Q: What surface of the target does the binder cover?

A: The target is a YqcC family protein from Gammaproteobacteria. The binder, a nanobody, covers parts of its helices and neighbouring loops, where hydrophobic side chains lie among charged ones. Every structure and outcome here is computed, so the verdicts reflect predictions and not measured affinities.

Q: The target's sequence is: MRRGVRLGELLLDLEAALRKAALWESQPPDPQALASTEPFCIDTLDFCQWLQFVFLPRMHEILDAGLPLPDKCAIAEMAEVHFAAVATSCDSVMQVLRRIDAVVAEKPGFPVRR

The starting nanobody, numbered sequentially along its chain, is: QVQLVESGGALVQPGGSLRLSCAASGFDVGIYLMRWYRQAPGKEREWVAGMMGFLGLYSYEDSVKGRFTISRDDARNTVYLQMNSLKPEDTAVYYCNVLKRREYWGQGTQVTVSS

The two are predicted to dock like this:
Amino acid sequence: MRRGVRLGELLLDLEAALRKAALWESQPPDPQALASTEPFCIDTLDFCQWLQFVFLPRMHEILDAGLPLPDKCAIAEMAEVHFAAVATSCDSVMQVLRRIDAVVAEKPGFPVRR
Amino acid sequence: QVQLVESGGALVQPGGSLRLSCAASGFDVGIYLMRWYRQAPGKEREWVAGMMGFLGLYSYEDSVKGRFTISRDDARNTVYLQMNSLKPEDTAVYYCNVLKRREYWGQGTQVTVSS
């Protein structure tokens, strides 16, 4: 199975994990929160909002447009800082984020599965 | 451990150009949020530009848009700030910043735009 297909499945798993943990919001943030004075809304969104409204849409755009996948990712490390700081934890969200980092870090090879 | 070392600050004339460098060690500049800040005498440190390279995301403070460009060289593990059309109000100490488990800062490099 190609990294892009597996990554696409993991992005769906991330959405499912966020929904199951009640961390998925039904409404987008106010446009002013998305027009942050710091890069990528890091100052106006909490981390789970950032995953939902910045990270996931950007990753889907990369996959849908056939853009080069990144070679490296540290999204799970960012999540660990967030969850430690706000005393919120969800093992399933963390597990999916770690798998995303791992798939992104894999070297291209000759996968025999689909 | 994590270290950031800025260089390239100089005295330049208004309208001139300058490229700052931030040499990083202890982490990969391509996978973390990298930022430039600046602090003019008597003022608070303000954000200038940010990059999350692995997502292809770049952002700039309004007063530098179109004049400043943040970029990176993965082979040298270095982040750059290309500054064009420099103005006296760009005079400041410029700091490189990374967000990992916490924020890490460089020591800064002085940019002076004299008129």

That nanobody is the reference until a mutant improves on it. Is the mutant with D28E and Y58F predicted to be an improvement?

A: In CDR1, Asp28 forms a salt bridge with the target's Lys72, while Tyr58 in CDR2 only grazes the target's Phe40. The prediction is roughly equal, so the reference stays. Glu28 keeps the salt bridge and Phe58 has no lasting contact, which suggests that either acid can serve the lysine.

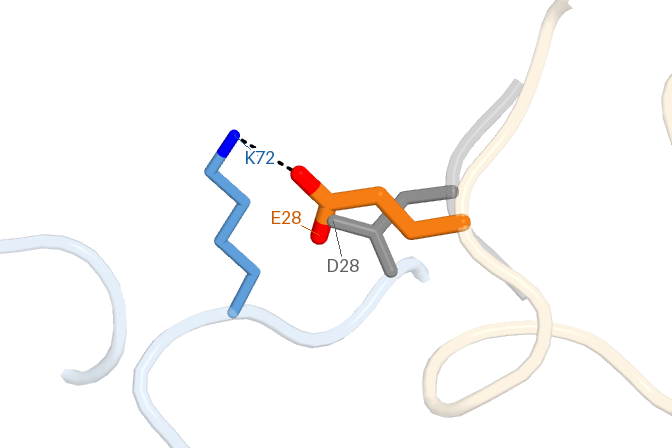
D28E is shown with the old side chain in gray, the new one in orange and the target's Lys72 in blue. The close-ups each come from a single predicted structure, whose polar contacts are dashed; the text goes by what most predictions agree on, which may be fewer bonds.

Q: Would you keep G30E or drop it?

A: Gly30, in CDR1, has no steady contact with the target. Predicted binding doesn't shift, and the reference stands. The glutamate brushes the target's Pro70, Asp71 and Lys72, perhaps too lightly to matter.

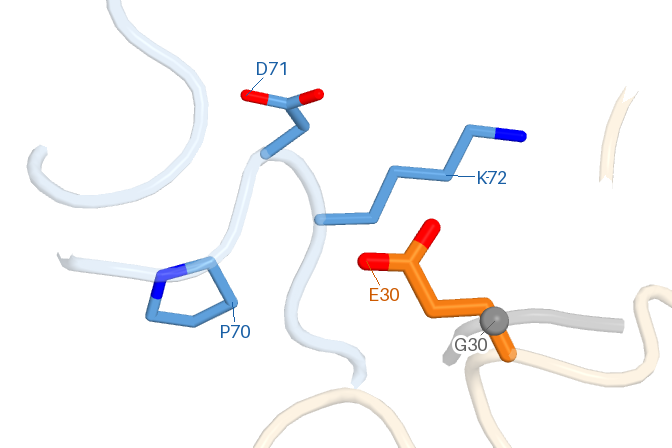
G30E is shown near the target's Pro70, Asp71 and Lys72.

Q: What consequence do R35N and G50F have together?

A: Arg35, in CDR1, pairs with the target's Glu38 and rests on Pro39. Gly50, in CDR2, skims the target's Pro39 and Phe40. Predicted binding becomes weaker, with no reliable placement of the nanobody. The lost charge pair or crowding by the new ring could be responsible.

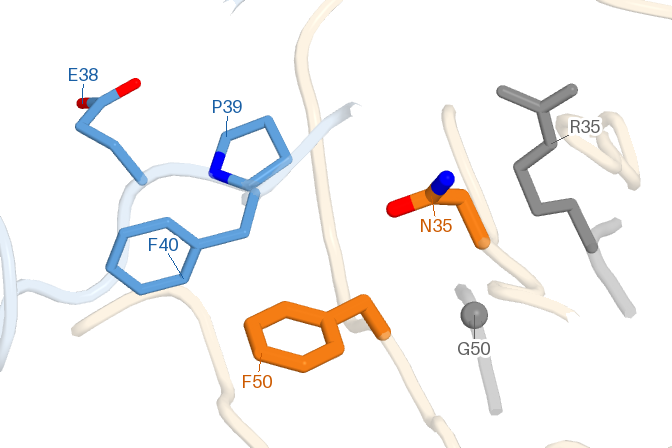
R35N and G50F are shown with the target's Glu38, Pro39 and Phe40.

Q: Does combining F54Y and L57N improve on the reference?

A: Both sit in CDR2, Phe54 against the target's Pro70 and Cys73, and Leu57 against its Phe40 and Arg58. No, it is a predicted step backward, and the binding pose is uncertain. Both mutations put polar groups into packing positions, a plausible cost that cannot be assigned to either alone.

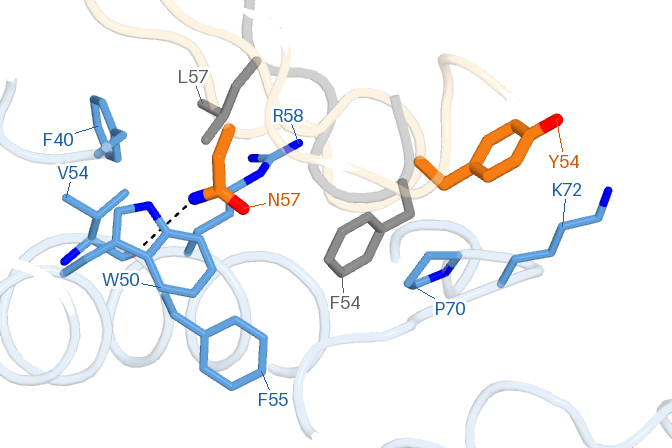
F54Y and L57N are shown among target residues including Phe40, Arg58 and Pro70.

Q: Is the mutant with F54L and R101S one to keep?

A: Phe54 lies on the target's Pro70 and Cys73, and Arg101 in CDR3 forms salt bridges with the target's Glu77 and Glu80. Drop it; predicted binding suffers, and no dependable pose emerges. Leucine lacks the ring's broad face and serine lacks the charge, so either loss may matter.

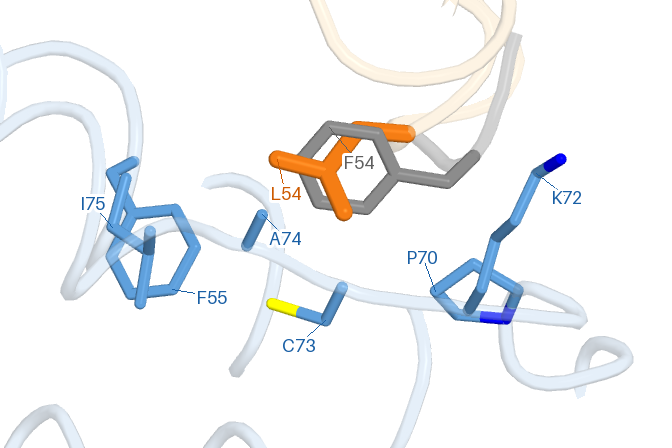
F54L is shown among target residues including Pro70, Lys72 and Cys73.

Q: What does G53A do to binding?

A: Gly53, in CDR2, makes no regular contact with the target. Computed binding is essentially unchanged, so the reference remains. Alanine makes no contact either, and neighbouring Phe54 loses its packing on the target's Pro70, apparently at little cost.

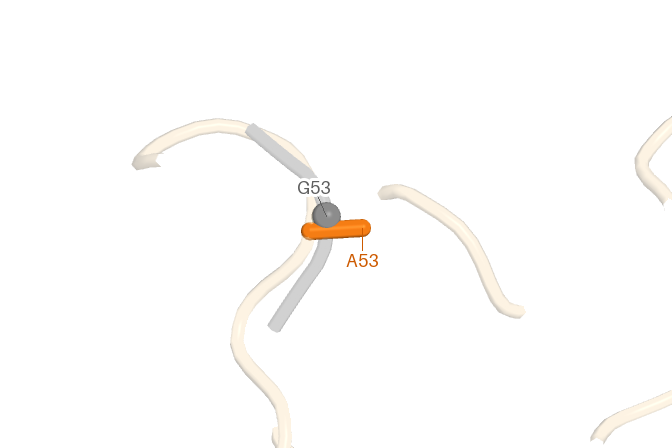
G53A is shown with no target residue close enough to be drawn.

Q: Is K100H predicted to be an improvement?

A: Lys100, in CDR3, forms a salt bridge with the target's Glu77. No, it comes out roughly equal and is not adopted. Histidine is mostly uncharged, so that bridge may be dispensable, but the mutant's pose is too uncertain to establish this.

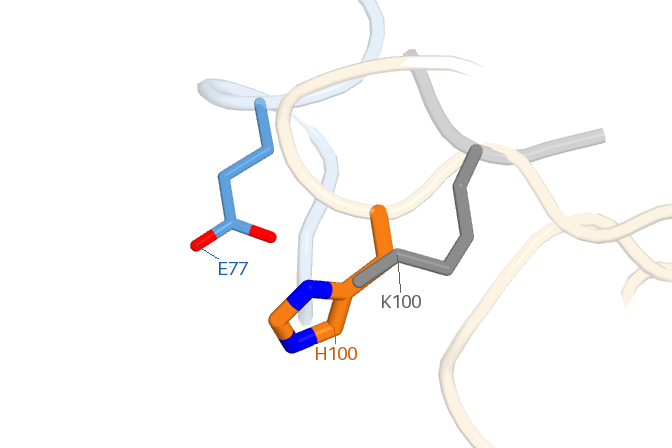
K100H is shown beside the target's Glu77.

Q: Would you keep or drop L55E?

A: Leu55, in CDR2, nestles against the target's Trp50, Phe55, Arg58 and Met59, and its backbone hydrogen-bonds to that arginine. Drop it; binding is expected to suffer. The mutant has no convincing pose. Stripping water from a carboxylate to fit this largely hydrophobic patch probably costs more than the nearby arginine repays.

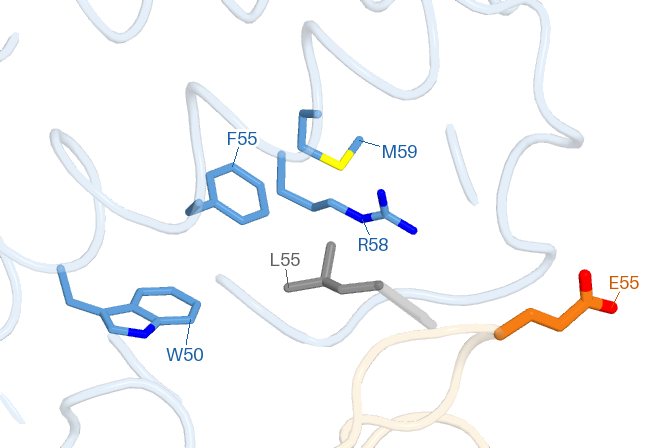
L55E, laid onto the reference's pose, is shown with the target's Trp50, Phe55, Arg58 and Met59.

Q: What follows from R101K?

A: Arg101 leans on the target's Glu77 and pairs with both Glu77 and Glu80. Predicted binding is about the same, and the reference holds. Lysine keeps the packing on Glu77 but neither salt bridge, so a long, positive side chain may be enough here.

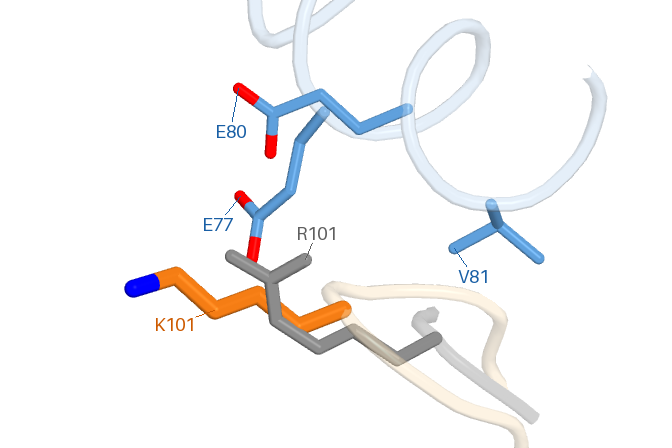
R101K is shown with the target's Glu77, Glu80 and Val81.

Q: Does Y58H do better than the reference?

A: The binder's Tyr58 has just a glancing contact with the target's Phe40. No, the prediction is about level, so tyrosine stays. The pose is doubtful, but the result fits the earlier phenylalanine mutant in suggesting that this position contributes little.

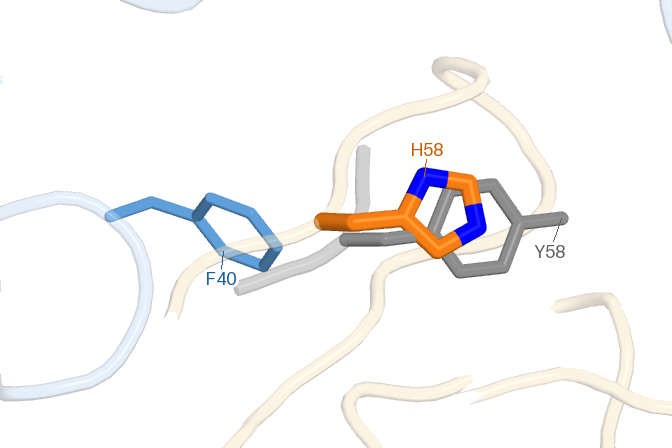
Y58H is shown near the target's Phe40.

Q: Should L33N be kept?

A: Leu33, in CDR1, packs against the target's Pro39 and Phe40. Drop it; modelled binding suffers, and the nanobody is not placed with confidence. Asparagine is close to leucine in size but polar, which suggests that these two rings want a hydrophobic partner.

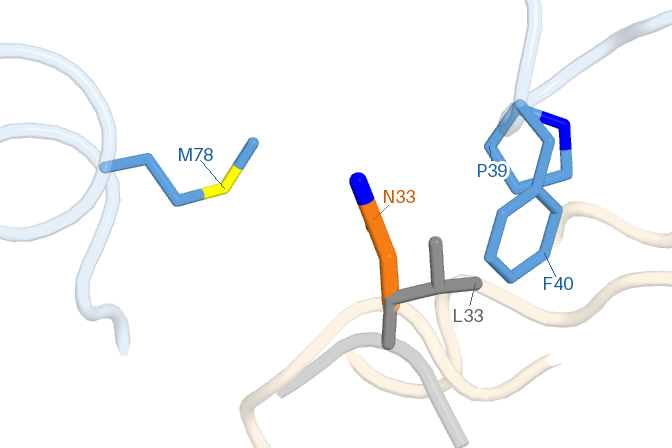
L33N is shown with the target's Pro39, Phe40 and Met78.

Q: How does S59W affect binding?

A: Ser59, in CDR2, sits against the target's Pro39. Binding is predicted to weaken, and no trustworthy pose results. Tryptophan may simply be too large for the space beside this target loop.

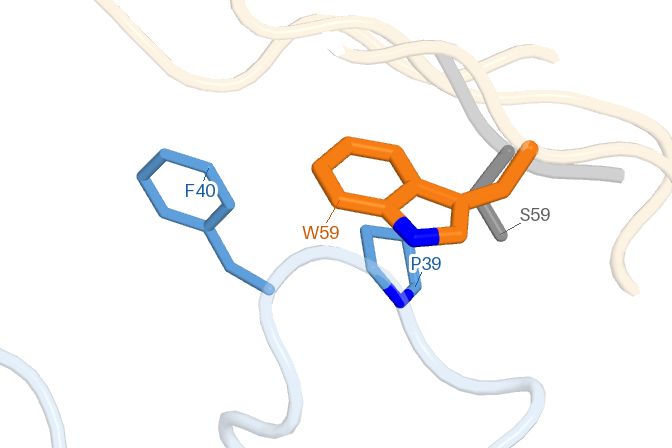
S59W is shown beside the target's Pro39 and Phe40.

Q: Are L57Y and K100H together an improvement?

A: Leu57 packs on the target's Phe40 and Arg58, and Lys100 pairs with its Glu77. No, this is a predicted step backward, with an unresolved pose. Since K100H alone makes little difference, suspicion falls on the tyrosine, whose larger, rigid ring may fit poorly in leucine's place.

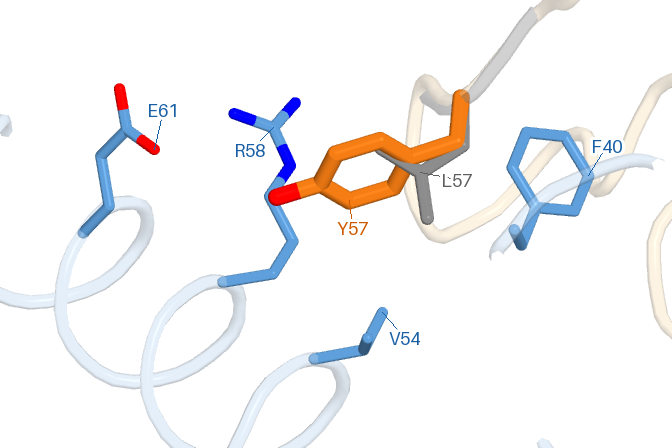
L57Y, laid onto the reference's pose, is shown with the target's Phe40, Val54, Arg58 and Glu61.

Q: Would you keep L55Q with L57N?

A: Between them, these leucines cover the target's Phe40, Trp50, Phe55, Arg58 and Met59. Drop the pair; predicted binding suffers, and the pose is unreliable. Their effects cannot be separated, but both amides are uncharged, so this patch seems to disfavor polarity even without a charge.

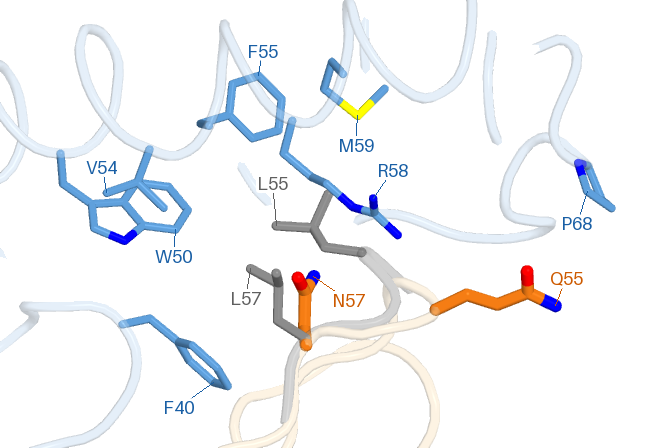
L55Q and L57N, laid onto the reference's pose, are shown among target residues including Phe40, Trp50, Phe55 and Arg58.

Q: What consequence does I31A have?

A: Ile31, in CDR1, rests on the target's Lys72. Predicted binding becomes much stronger, and this mutant becomes the reference. Ala31 touches both Lys72 and Cys73, and the backbone of the binder's Gly56 gains a hydrogen bond to the target's Arg58. Meanwhile, the binder's Met52 loses contact with the target's Met78, and its Phe54 with Pro70. Removing a bulky, branched side chain may let the nanobody seat better, though the contacts alone hardly explain so large a gain.

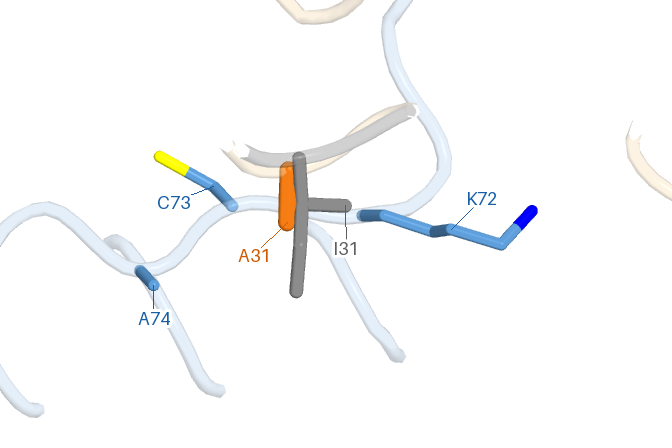
I31A is shown with the target's Lys72, Cys73 and Ala74.

Q: Does M52G improve on this reference?

A: Met52, in CDR2, packs against the target's Phe40 and Trp50. No, it is a large step backward in the predictions, leaving no credible pose. Glycine probably leaves a gap beside two aromatic rings and may also loosen the binder's loop.

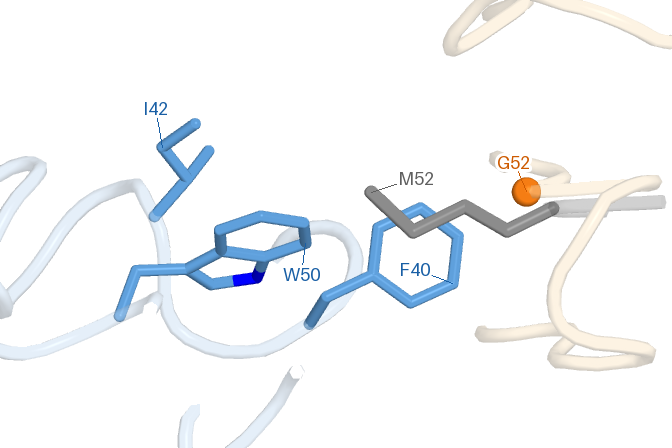
M52G is shown with the target's Phe40, Ile42 and Trp50.

Q: Keep S59L, or drop it?

A: In the current reference, Ser59 touches the target's Pro39 and Phe40. Drop it; computed binding suffers. Leucine touches the same two residues, and the binder's Ala31 even gains a backbone-to-backbone hydrogen bond with the target's Ala74, so the contacts do not explain the loss. Taken with the tryptophan mutant, it suggests that this position prefers something small.

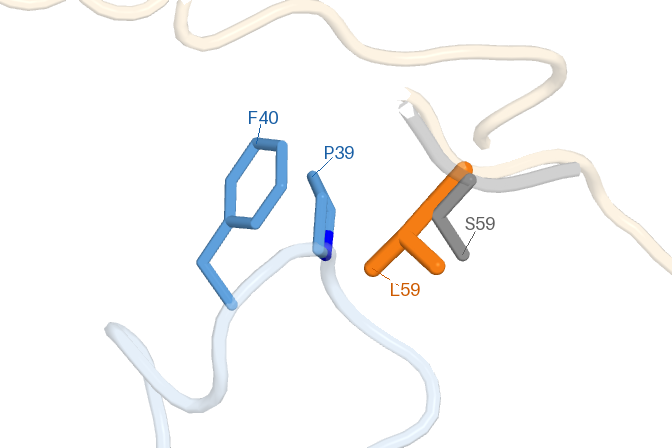
S59L is shown beside the target's Pro39 and Phe40.

Q: What is the effect of G56Q?

A: Gly56, in CDR2, hydrogen-bonds through its backbone to the target's Arg58. Predicted binding becomes stronger, so the reference now carries I31A and G56Q. Glutamine keeps that bond and adds one to the backbone of the target's Pro68, while the binder's Arg101 gains a backbone hydrogen bond to the target's Glu77. The long amide side chain likely helps by reaching a partner that glycine cannot.

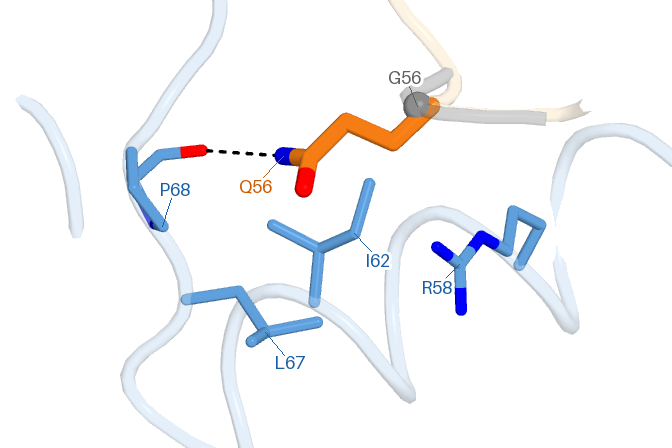
G56Q is shown with the target's Arg58, Ile62, Leu67 and Pro68.

Q: Are G30E and G53A together predicted to be an improvement?

A: Gly30 now just brushes the target's Lys72, and Gly53 still has no steady contact. Yes, the pair is a predicted improvement, and both are carried forward. Glu30 packs along the target's Pro70, Asp71 and Lys72 and hydrogen-bonds to the backbone of Asp71, despite lying near that residue's like charge. Ala53 adds no contact, and Arg101 loses its recent backbone bond. Each mutation alone made little difference in the starting nanobody, so the gain may depend on their pairing or on the mutations adopted since.

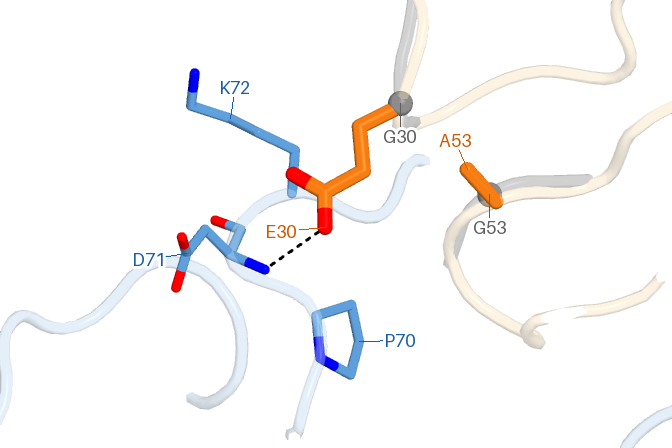
G30E and G53A are shown with the target's Pro70, Asp71 and Lys72.

Q: Which design is best overall?

A: The one carrying G30E, I31A, G53A and G56Q. Its predicted binding is far better than that of the start, although the modelled interface is only moderately confident.

Its sequence is: QVQLVESGGALVQPGGSLRLSCAASGFDVEAYLMRWYRQAPGKEREWVAGMMAFLQLYSYEDSVKGRFTISRDDARNTVYLQMNSLKPEDTAVYYCNVLKRREYWGQGTQVTVSS

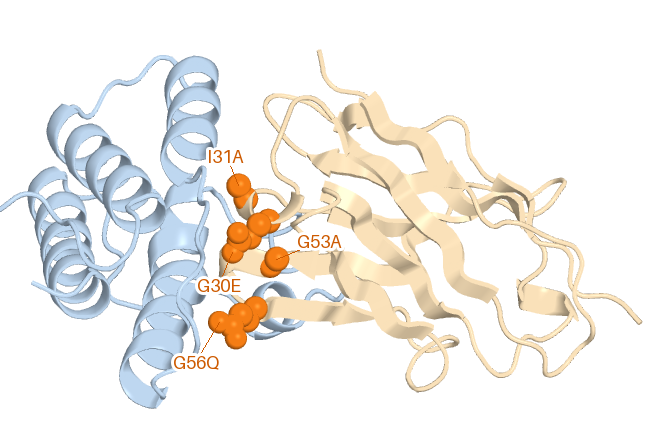
The final complex is shown with the target in pale blue, the binder in pale orange and the side chains that differ from the start as orange spheres.

Q: What does this target want from a binder?

A: The predictions favor a hydrophobic center. The binder's Leu33, Met52 and Leu55 cover the target's Pro39, Phe40, Trp50, Phe55 and Met59, and polar or truncated replacements fare worse. The binder's Leu57, on the target's Phe40 and Arg58, and its Phe54, on Pro70 and Cys73, also seem worth preserving, though they are only changed alongside other mutations. Framework Trp47 lies on the target's Thr37 to Pro39 and is untested.

Around that center, the predictions favor small side chains at binder positions 31 and 59, and a glutamine at 56 that reaches the target's backbone. Glu30 with Ala53 helps once Ala31 and Gln56 are present. An acid at binder position 28 meets the target's Lys72, and basic residues at 100 and 101 face its Glu77 and Glu80, although the individual CDR3 salt bridges appear negotiable.

The things to avoid are charge or polarity in the hydrophobic center, loss of the side chain at 52, and bulk beside the target's Pro39 and Phe40 at binder position 59.